User: An arginine projects from a helix of ribosome-binding factor A from Candidatus Tremblaya phenacola, toward the acidic side chains of a nanobody binder.

Target: MSFEHIKNPLSYKRSISRLKYELLNILSNTEELRDNIITTQNLVLTKDRKRLIVSFSSLFGNINKVARMLSSYSKTICRILYARVNLKGFPRLTFIPVSKS

Starting nanobody: QVQLQESGGGLVQAGGSLRLSCVASGRTISSYEFVWFRQAPGKERKFVAAIDDSHILHAESVKGRFTISRDNAKNTVHLQMNSLKPEDTAVYYCHSQDEGLYSGYWGKGTQVTVSS

Folding the sequences together gives this model.
């Protein structure tokens, strides 16, 4: 999977959907992460393709604490995710907490 | 540029233990970050454990049974596998990425077979 030359909106949408699925699997099935009950709301690749912005929510009331925990693991989560989908370009993961609507 | 070599696989009875090693060679790996995956016949590769400078992650399926560790002086990562089950039968792959290289590297894999 590569975002380096994505020009087709349908290919971009499928790639984002695959990443969202795989990231949720990592967050739900990793011993150190699963107890936070994290749901991804949205994934956005920045224009320069150097960052993948992950909007997330959690059932726990202190979402800023969850955001700090995810940020500390973000490099490791990124390694697992991108090895899983063979991602080229290697964007950084940035986790942003959002309120439930 | 980076070469990864897994070793330590083999045939073992259920309840037994194995210790896998992954040795990195070639260009210096600046991050020393390693991930173990496994692949059973007919299935996709699945995450097992990951290690970087500050953090360790394990798949829930290996919780309490597998331990990842590394020896930075030897560019080697280990996977200690205890209480092995037939469901752990797979080819185990080591994977490493370096931010400066923009791509990852896979080893050739080592077979682990757990019999009843």
């Amino acid at each position: 999977m590569s975002f380096e030359h994505i020009k087709n909106p349908l290919s971009y949408k499928r790639s984002i959907s695959r990443l969202k699925y795989e990231l949720l699997n990592i967050l739900s099935n990793t011993e150190e992460l699963r107890d936070n009950i994290i749901t991804t709301q949205n994934l956005v690749l920045t224009k320069d393709r150097k960052r993948l912005i992950v909007s997330f929510s959690s059932l726990f009331g202190n979402i800023n604490k969850v955001a700090r925990m995810l940020s500390s693991y973000s490099k490791t989560i990124c390694r697992i995710l991108y090895a899983r989908v063979n991602l080229k370009g290697f964007p950084r993961l940035t986790f942003i907490p959002v309120s439930k609507s | 540029q980076v070469q990864l070599q897994e070793s330590g696989g083999g045939l073992v009875q259920a309840g037994g233990s194995l210790r896998l090693s992954c040795v990195a060679s070639g260009r210096t790996i600046s991050s020393y970050e390693f991930v173990w995956f496994r692949q059973a016949p007919g299935k996709e590769r699945k995450f097992v454990a990951a290690i970087d400078d500050s953090h360790i992650l394990h798949a829930e399926s290996v919780k309490g049974r597998f331990t990842i560790s590394r020896d930075n002086a030897k560019n080697t990562v280990h996977l200690q596998m205890n209480s092995l089950k037939p469901e752990d039968t797979a080819v185990y792959y080591c994977h490493s990425q370096d931010e400066g290289l923009y791509s990852g590297y896979w080893g050739k894999g080592t077979q682990v077979t757990v019999s009843s």

What surrounds that arginine?

Advisor: It is target Arg79, numbering each chain sequentially rather than by an antibody scheme. Along with target Lys75, it forms salt bridges to binder Glu33 and Glu99. The nanobody's framework covers target Ile80, Ala83 and Arg84, while CDR2 reaches from this helix to the target loop around Glu31. Every structure and binding outcome here is a computational prediction, not a measurement.

User: Does the nanobody bind the target better with H55R?

Advisor: Yes, it is predicted to bind better. In CDR2, His55 lies against target Ser72 and Tyr73 and hydrogen-bonds to the serine's backbone. Arginine keeps that packing and bonds to the serine's side chain. Binder Asp53 also gains a salt bridge to target Lys75, binder Val35 meets target Arg79, and binder Asp52 bonds to the backbone of target Thr76, so the benefit may come from the neighbourhood settling. This design becomes the current lead.

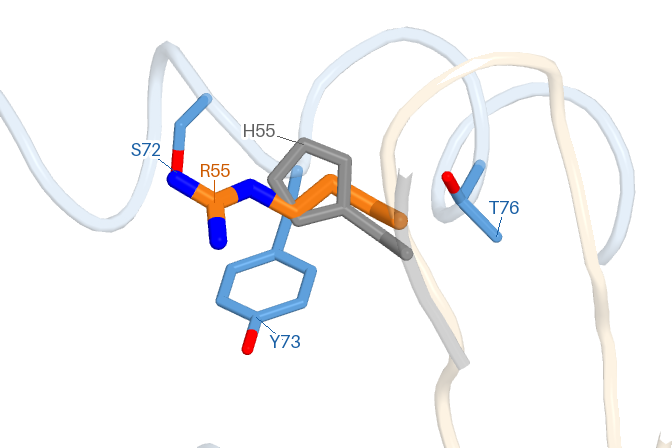
H55R beside target Ser72, Tyr73 and Thr76, with the old side chain gray, the new one orange and target residues blue. These views use one predicted model apiece and draw its polar contacts as dashes; the discussion ignores those that don't recur across predictions.

User: Is the interaction likely to be reinforced by D52Y, R55G, L57F and Y102V together?

Advisor: No, it is predicted to be severely undermined. In the current lead, binder Asp52 and Arg55 hydrogen-bond to target Thr76 and Ser72, binder Leu57 nestles between the target's loop and helix, and CDR3's Tyr102 touches target Phe90. The variant cannot be placed reliably, and no single edit can be blamed.

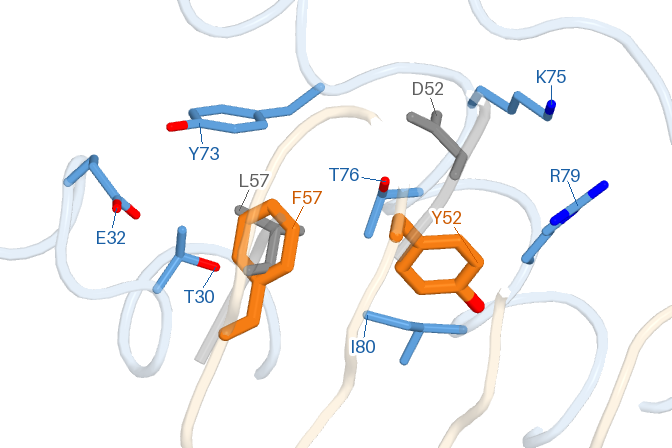
L57F and D52Y near target Tyr73, Thr76 and Arg79.

User: How does L57H look for binding?

Advisor: Poor; predicted binding deteriorates sharply. Binder Leu57 touches target Thr30, Glu32, Leu33, Tyr73 and Thr76. Histidine yields no dependable complex, perhaps because a flat, polar ring is a poor substitute for nonpolar packing.

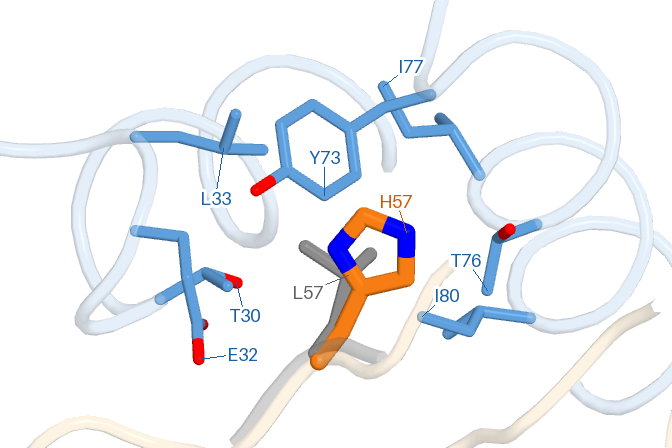
L57H overlaid on the earlier pose, among target Thr30, Leu33 and Tyr73.

User: What is the impact of L57I on binding strength?

Advisor: Computed binding strength decreases greatly. Isoleucine is as hydrophobic as leucine, yet no clear binding position emerges. It branches closer to the backbone, which suggests that the pocket by target Leu33 and Tyr73 selects for shape too.

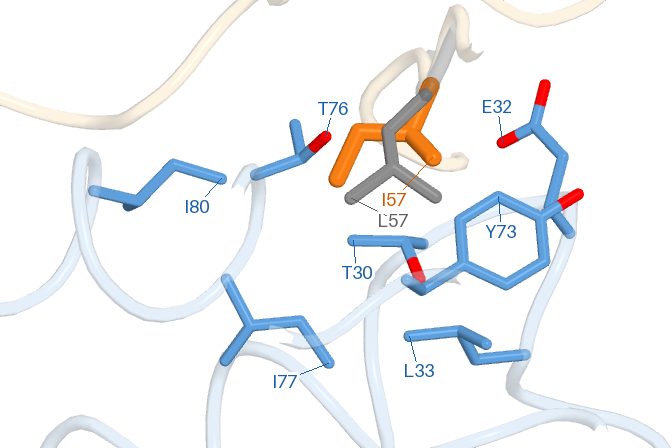
L57I among target Leu33, Tyr73 and Thr76.

User: Does A50Y strengthen the binder's hold?

Advisor: No, modelled binding gets much weaker. Ala50 in CDR2 rests its methyl group on target Ile80. Tyrosine may be too bulky for that space, though its placement is too uncertain to show a clash.

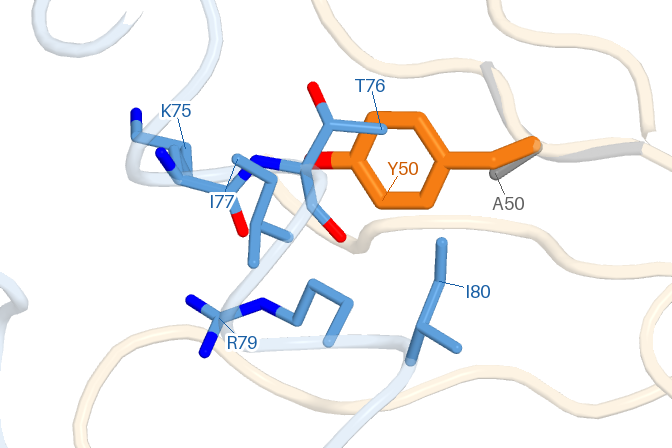
A50Y overlaid on the earlier pose, near target Thr76, Arg79 and Ile80.

User: With G104I, is binding tightened or loosened?

Advisor: Seemingly neither, in the prediction. Gly104 in CDR3 only grazes target Tyr82, whereas isoleucine reaches target Phe90, and binder Leu57 adds contact with target Ile80. However, binder Asp53 loses its salt bridge to target Lys75, and binder Gln97 its hydrogen bond to target Arg79. These changes may cancel, and the edit is not kept.

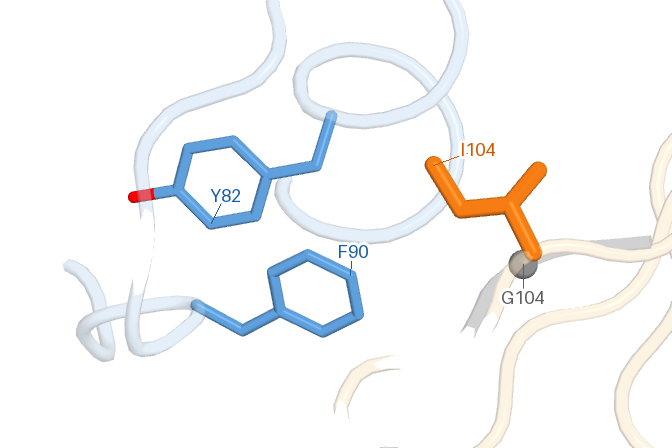
G104I beside target Tyr82 and Phe90.

User: Does the nanobody bind better with L57R?

Advisor: No, it is predicted to bind far worse. Leucine's fit between the target's loop and helix gives way to an uncertain arrangement. Target Glu32 is close, but burying a long, charged side chain probably costs more than a salt bridge could repay.

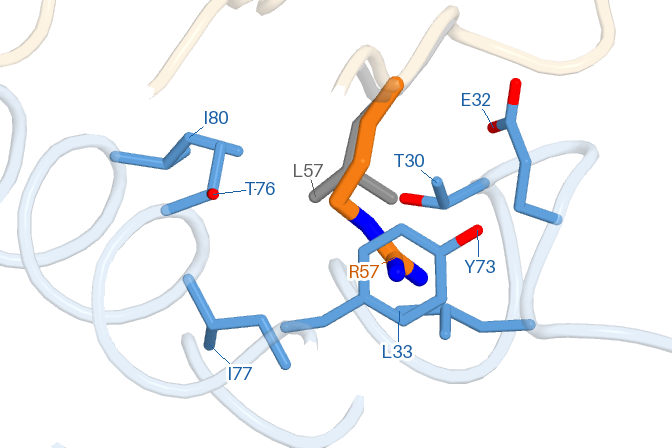
L57R overlaid on the earlier pose, among target Glu32, Leu33 and Tyr73.

User: Is E33S likely to reinforce the interaction?

Advisor: Yes, the prediction has it reinforced. Glu33 in CDR1 forms salt bridges with target Lys75 and Arg79; serine instead lies against Arg79 and hydrogen-bonds to it. Binder Glu99 picks up a bridge to target Lys75, and binder Asp52 settles against target Thr76. With other acids nearby, a small neutral residue may relieve crowding of negative charge. This design is now the current lead.

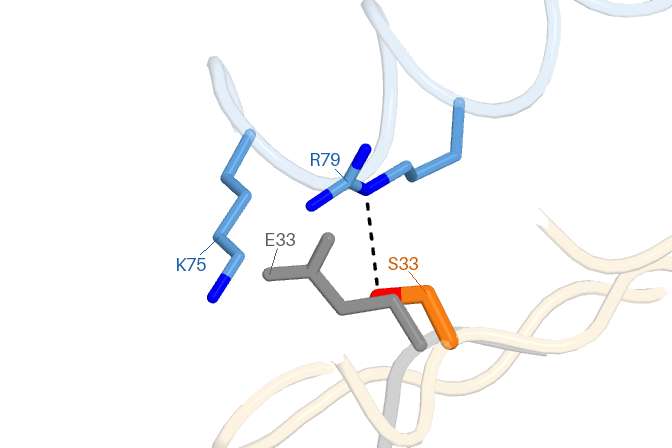
E33S beside target Lys75 and Arg79.

User: How does E99D look?

Advisor: Unremarkable, with predicted binding about unchanged. The shorter acid in CDR3 gives up packing against target Arg79 but still bridges to it and to Lys75, so charge seems to matter more than reach. The binder keeps Glu99.

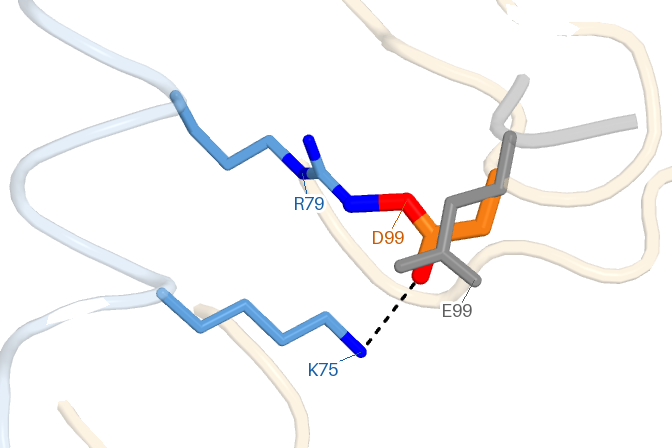
E99D beside target Lys75 and Arg79.

User: What does Y102G do to binding strength?

Advisor: Computed strength is essentially unaffected. Removing this CDR3 ring loses a contact with target Gly89, but the hydrogen bond to target Tyr82 comes from the binder's backbone and survives. The ring appears dispensable, though the current lead stays as it is.

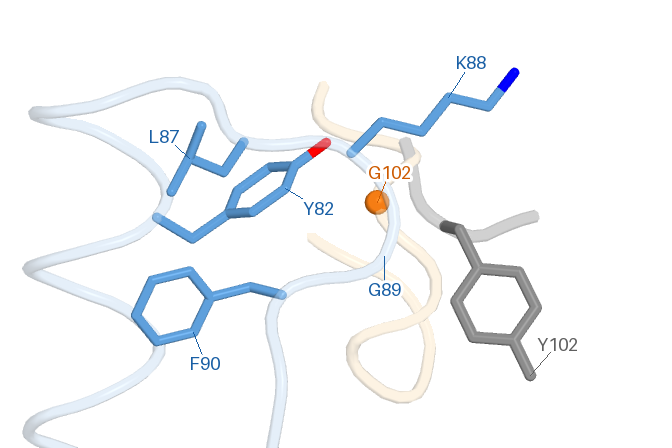
Y102G near target Tyr82, Gly89 and Phe90.

User: Do D52S, D53S, L57Y and G104A strengthen the hold?

Advisor: No, expected binding gets far weaker. The edits remove the acids that engage target Thr76 and Lys75 and put a large ring in place of binder Leu57, while binder Gly104 has no stable contact to lose. No trustworthy complex results, and lost polar contacts or crowding could each contribute.

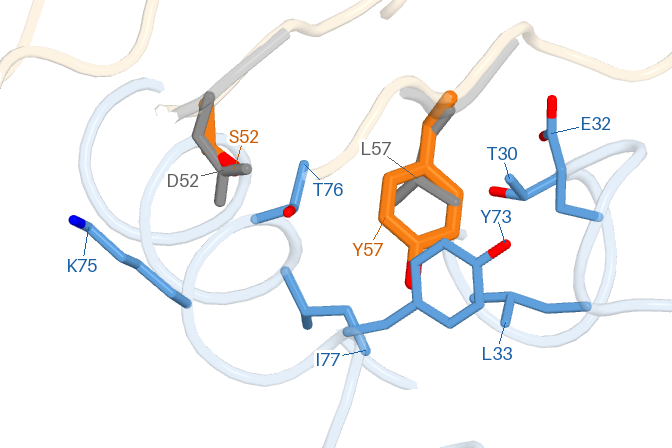
L57Y and D52S overlaid on the earlier pose, near target Tyr73, Lys75 and Thr76.

User: With R55Y, L57F, Y102R and S103L, is binding tightened or loosened?

Advisor: Greatly loosened, by the look of the prediction. The binder gives up the arginine bonded to target Ser72 and the pocket leucine, along with light CDR3 contacts at target Gly89 and Tyr82. The new contacts are unresolved. L57F is a plausible cause, but it is not isolated.

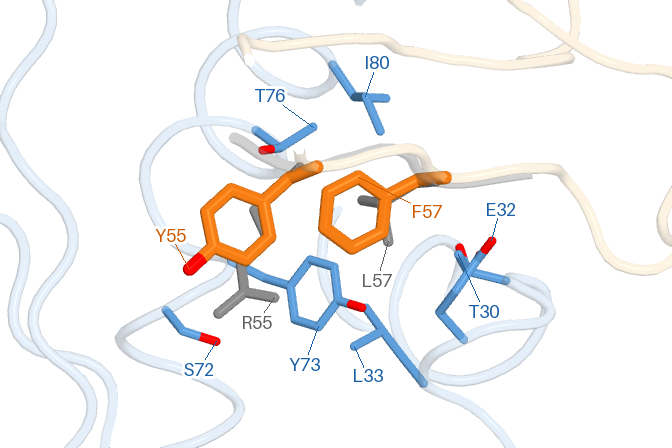
L57F and R55Y overlaid on the earlier pose, near target Leu33, Ser72 and Tyr73.

User: Does L57H give better binding now that the binder carries Ser33?

Advisor: No, predicted binding is again far worse. Leucine still sits against target Leu33 and Tyr73 in the current lead, and histidine again leaves the complex ill-defined. The gain from E33S apparently cannot compensate.

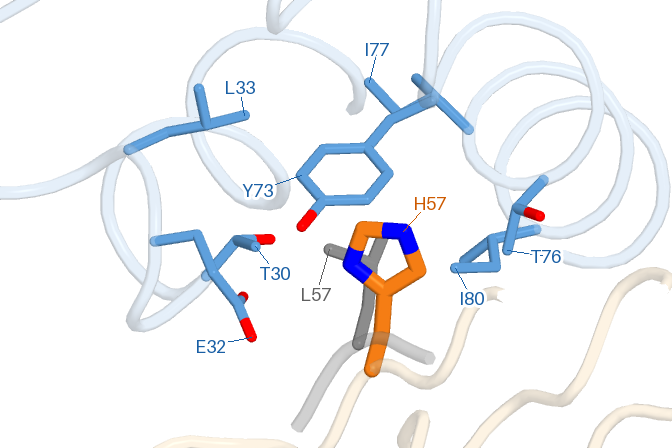
L57H among target Leu33, Tyr73 and Thr76.

User: Is the interaction likely to be reinforced by L57N?

Advisor: No, it is expected to be badly undermined. Asparagine roughly shares leucine's outline, yet finds no convincing fit. Its amide probably sheds water at a cost that the pocket does not repay.

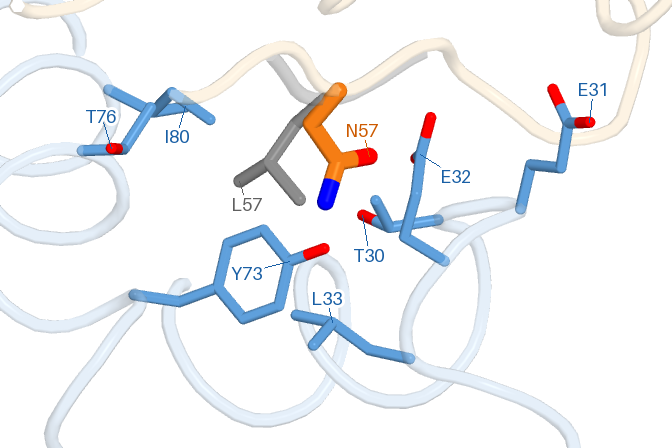
L57N overlaid on the earlier pose, among target Thr30, Leu33 and Tyr73.

User: How do D52T, H58R, Q97F and G100A look together?

Advisor: Promising: predicted binding improves. Binder Thr52 packs against target Lys75 and Thr76, keeping aspartate's hydrogen bond to the Thr76 side chain but not to its backbone. In CDR2, Arg58 retains the main-chain bonds to target Glu31 and Glu32, and trades histidine's side-chain bond to Glu32 for a salt bridge with Glu31. In CDR3, Phe97 loses glutamine's hydrogen bonds to target Arg79 but still lies against it and Tyr82, surfaces that may suit a ring. Binder position 100 makes no lasting contact either way.

Elsewhere, binder Phe47, Leu57 and His95 gain packing with target Thr30, Ile77 and Tyr82 respectively, and binder Glu44 is no longer near the like-charged target Glu22. Binder Ser33 loses its hydrogen bond to target Arg79, and binder Arg55 its bond to the backbone of target Ser72. No edit can be credited alone, and all pass into the current lead.

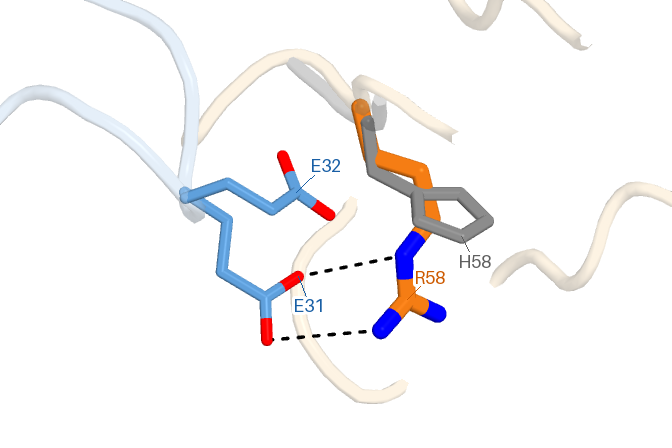
H58R beside target Glu31 and Glu32.

User: What is the impact of A50G, L57F, R58K and H95N?

Advisor: Modelled binding strength decreases steeply. The edits disturb the methyl on target Ile80, the pocket leucine, the arginine paired with target Glu31, and CDR3's histidine against target Tyr82 and Ala83. With no reliable structure and everything changed at once, their effects cannot be separated.

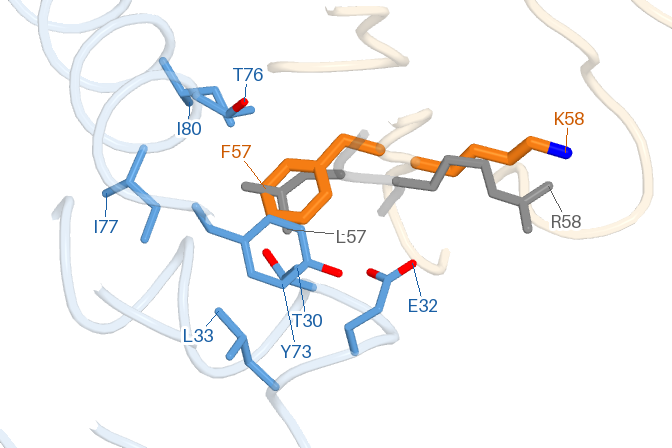
L57F and R58K near target Thr30, Glu32 and Tyr73.

User: Do V35A, I56T, L57Q and G104S strengthen the hold?

Advisor: No, predicted binding gets much weaker. In the current lead, CDR1's Val35 leans on target Arg79 and Ile80, binder Ile56 skims target Glu32 and Tyr73, and binder Gly104 bonds through its backbone to target Tyr82. The variant's position is uncertain, but a polar replacement for binder Leu57 and a smaller one for Val35 plausibly erode nonpolar packing.

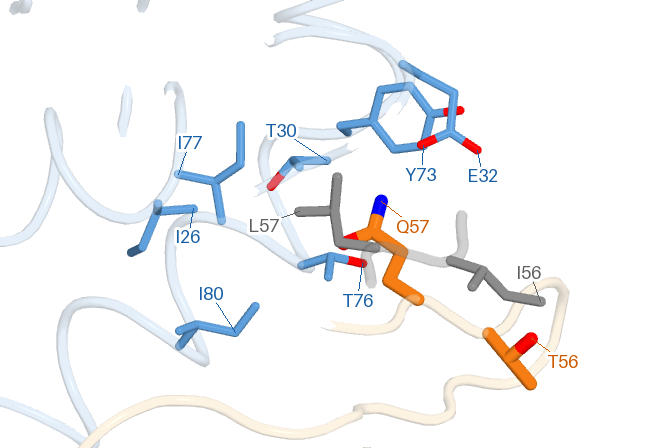
L57Q and I56T near target Glu32, Tyr73 and Ile80.

User: Which design is best overall?

Advisor: The one carrying E33S, D52T, H55R, H58R, Q97F and G100A. Its interface is confidently modelled, and its predicted binding is far better than the starting nanobody's.

Its sequence: QVQLQESGGGLVQAGGSLRLSCVASGRTISSYSFVWFRQAPGKERKFVAAITDSRILRAESVKGRFTISRDNAKNTVHLQMNSLKPEDTAVYYCHSFDEALYSGYWGKGTQVTVSS

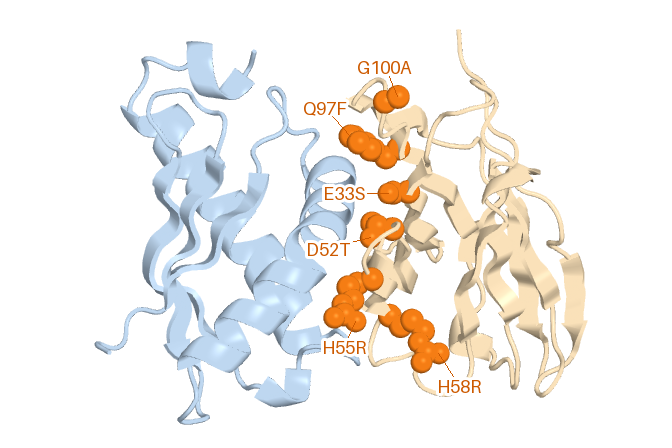
The final complex, with the target pale blue, the binder pale orange and side chains that differ from the start as orange spheres.

User: What does this target want from a binder?

Advisor: Above all, the predictions favor leucine at binder position 57, in the pocket lined by target Thr30, Leu33, Tyr73, Thr76, Ile77 and Ile80. Beside it, they favor small Ala50 against target Ile80 and Arg55 at target Ser72 and Tyr73. Target Lys75 and Arg79 are well served by a small neutral residue at binder position 33, with acids at 53 and 99. Binder Thr52, Arg58 and Phe97 are supported only as a group with Ala100, while positions 102 and 104 each tolerate a substantial change without benefit. The predictions argue against bulk at binder position 50, and against polar, charged, aromatic or differently branched replacements for Leu57.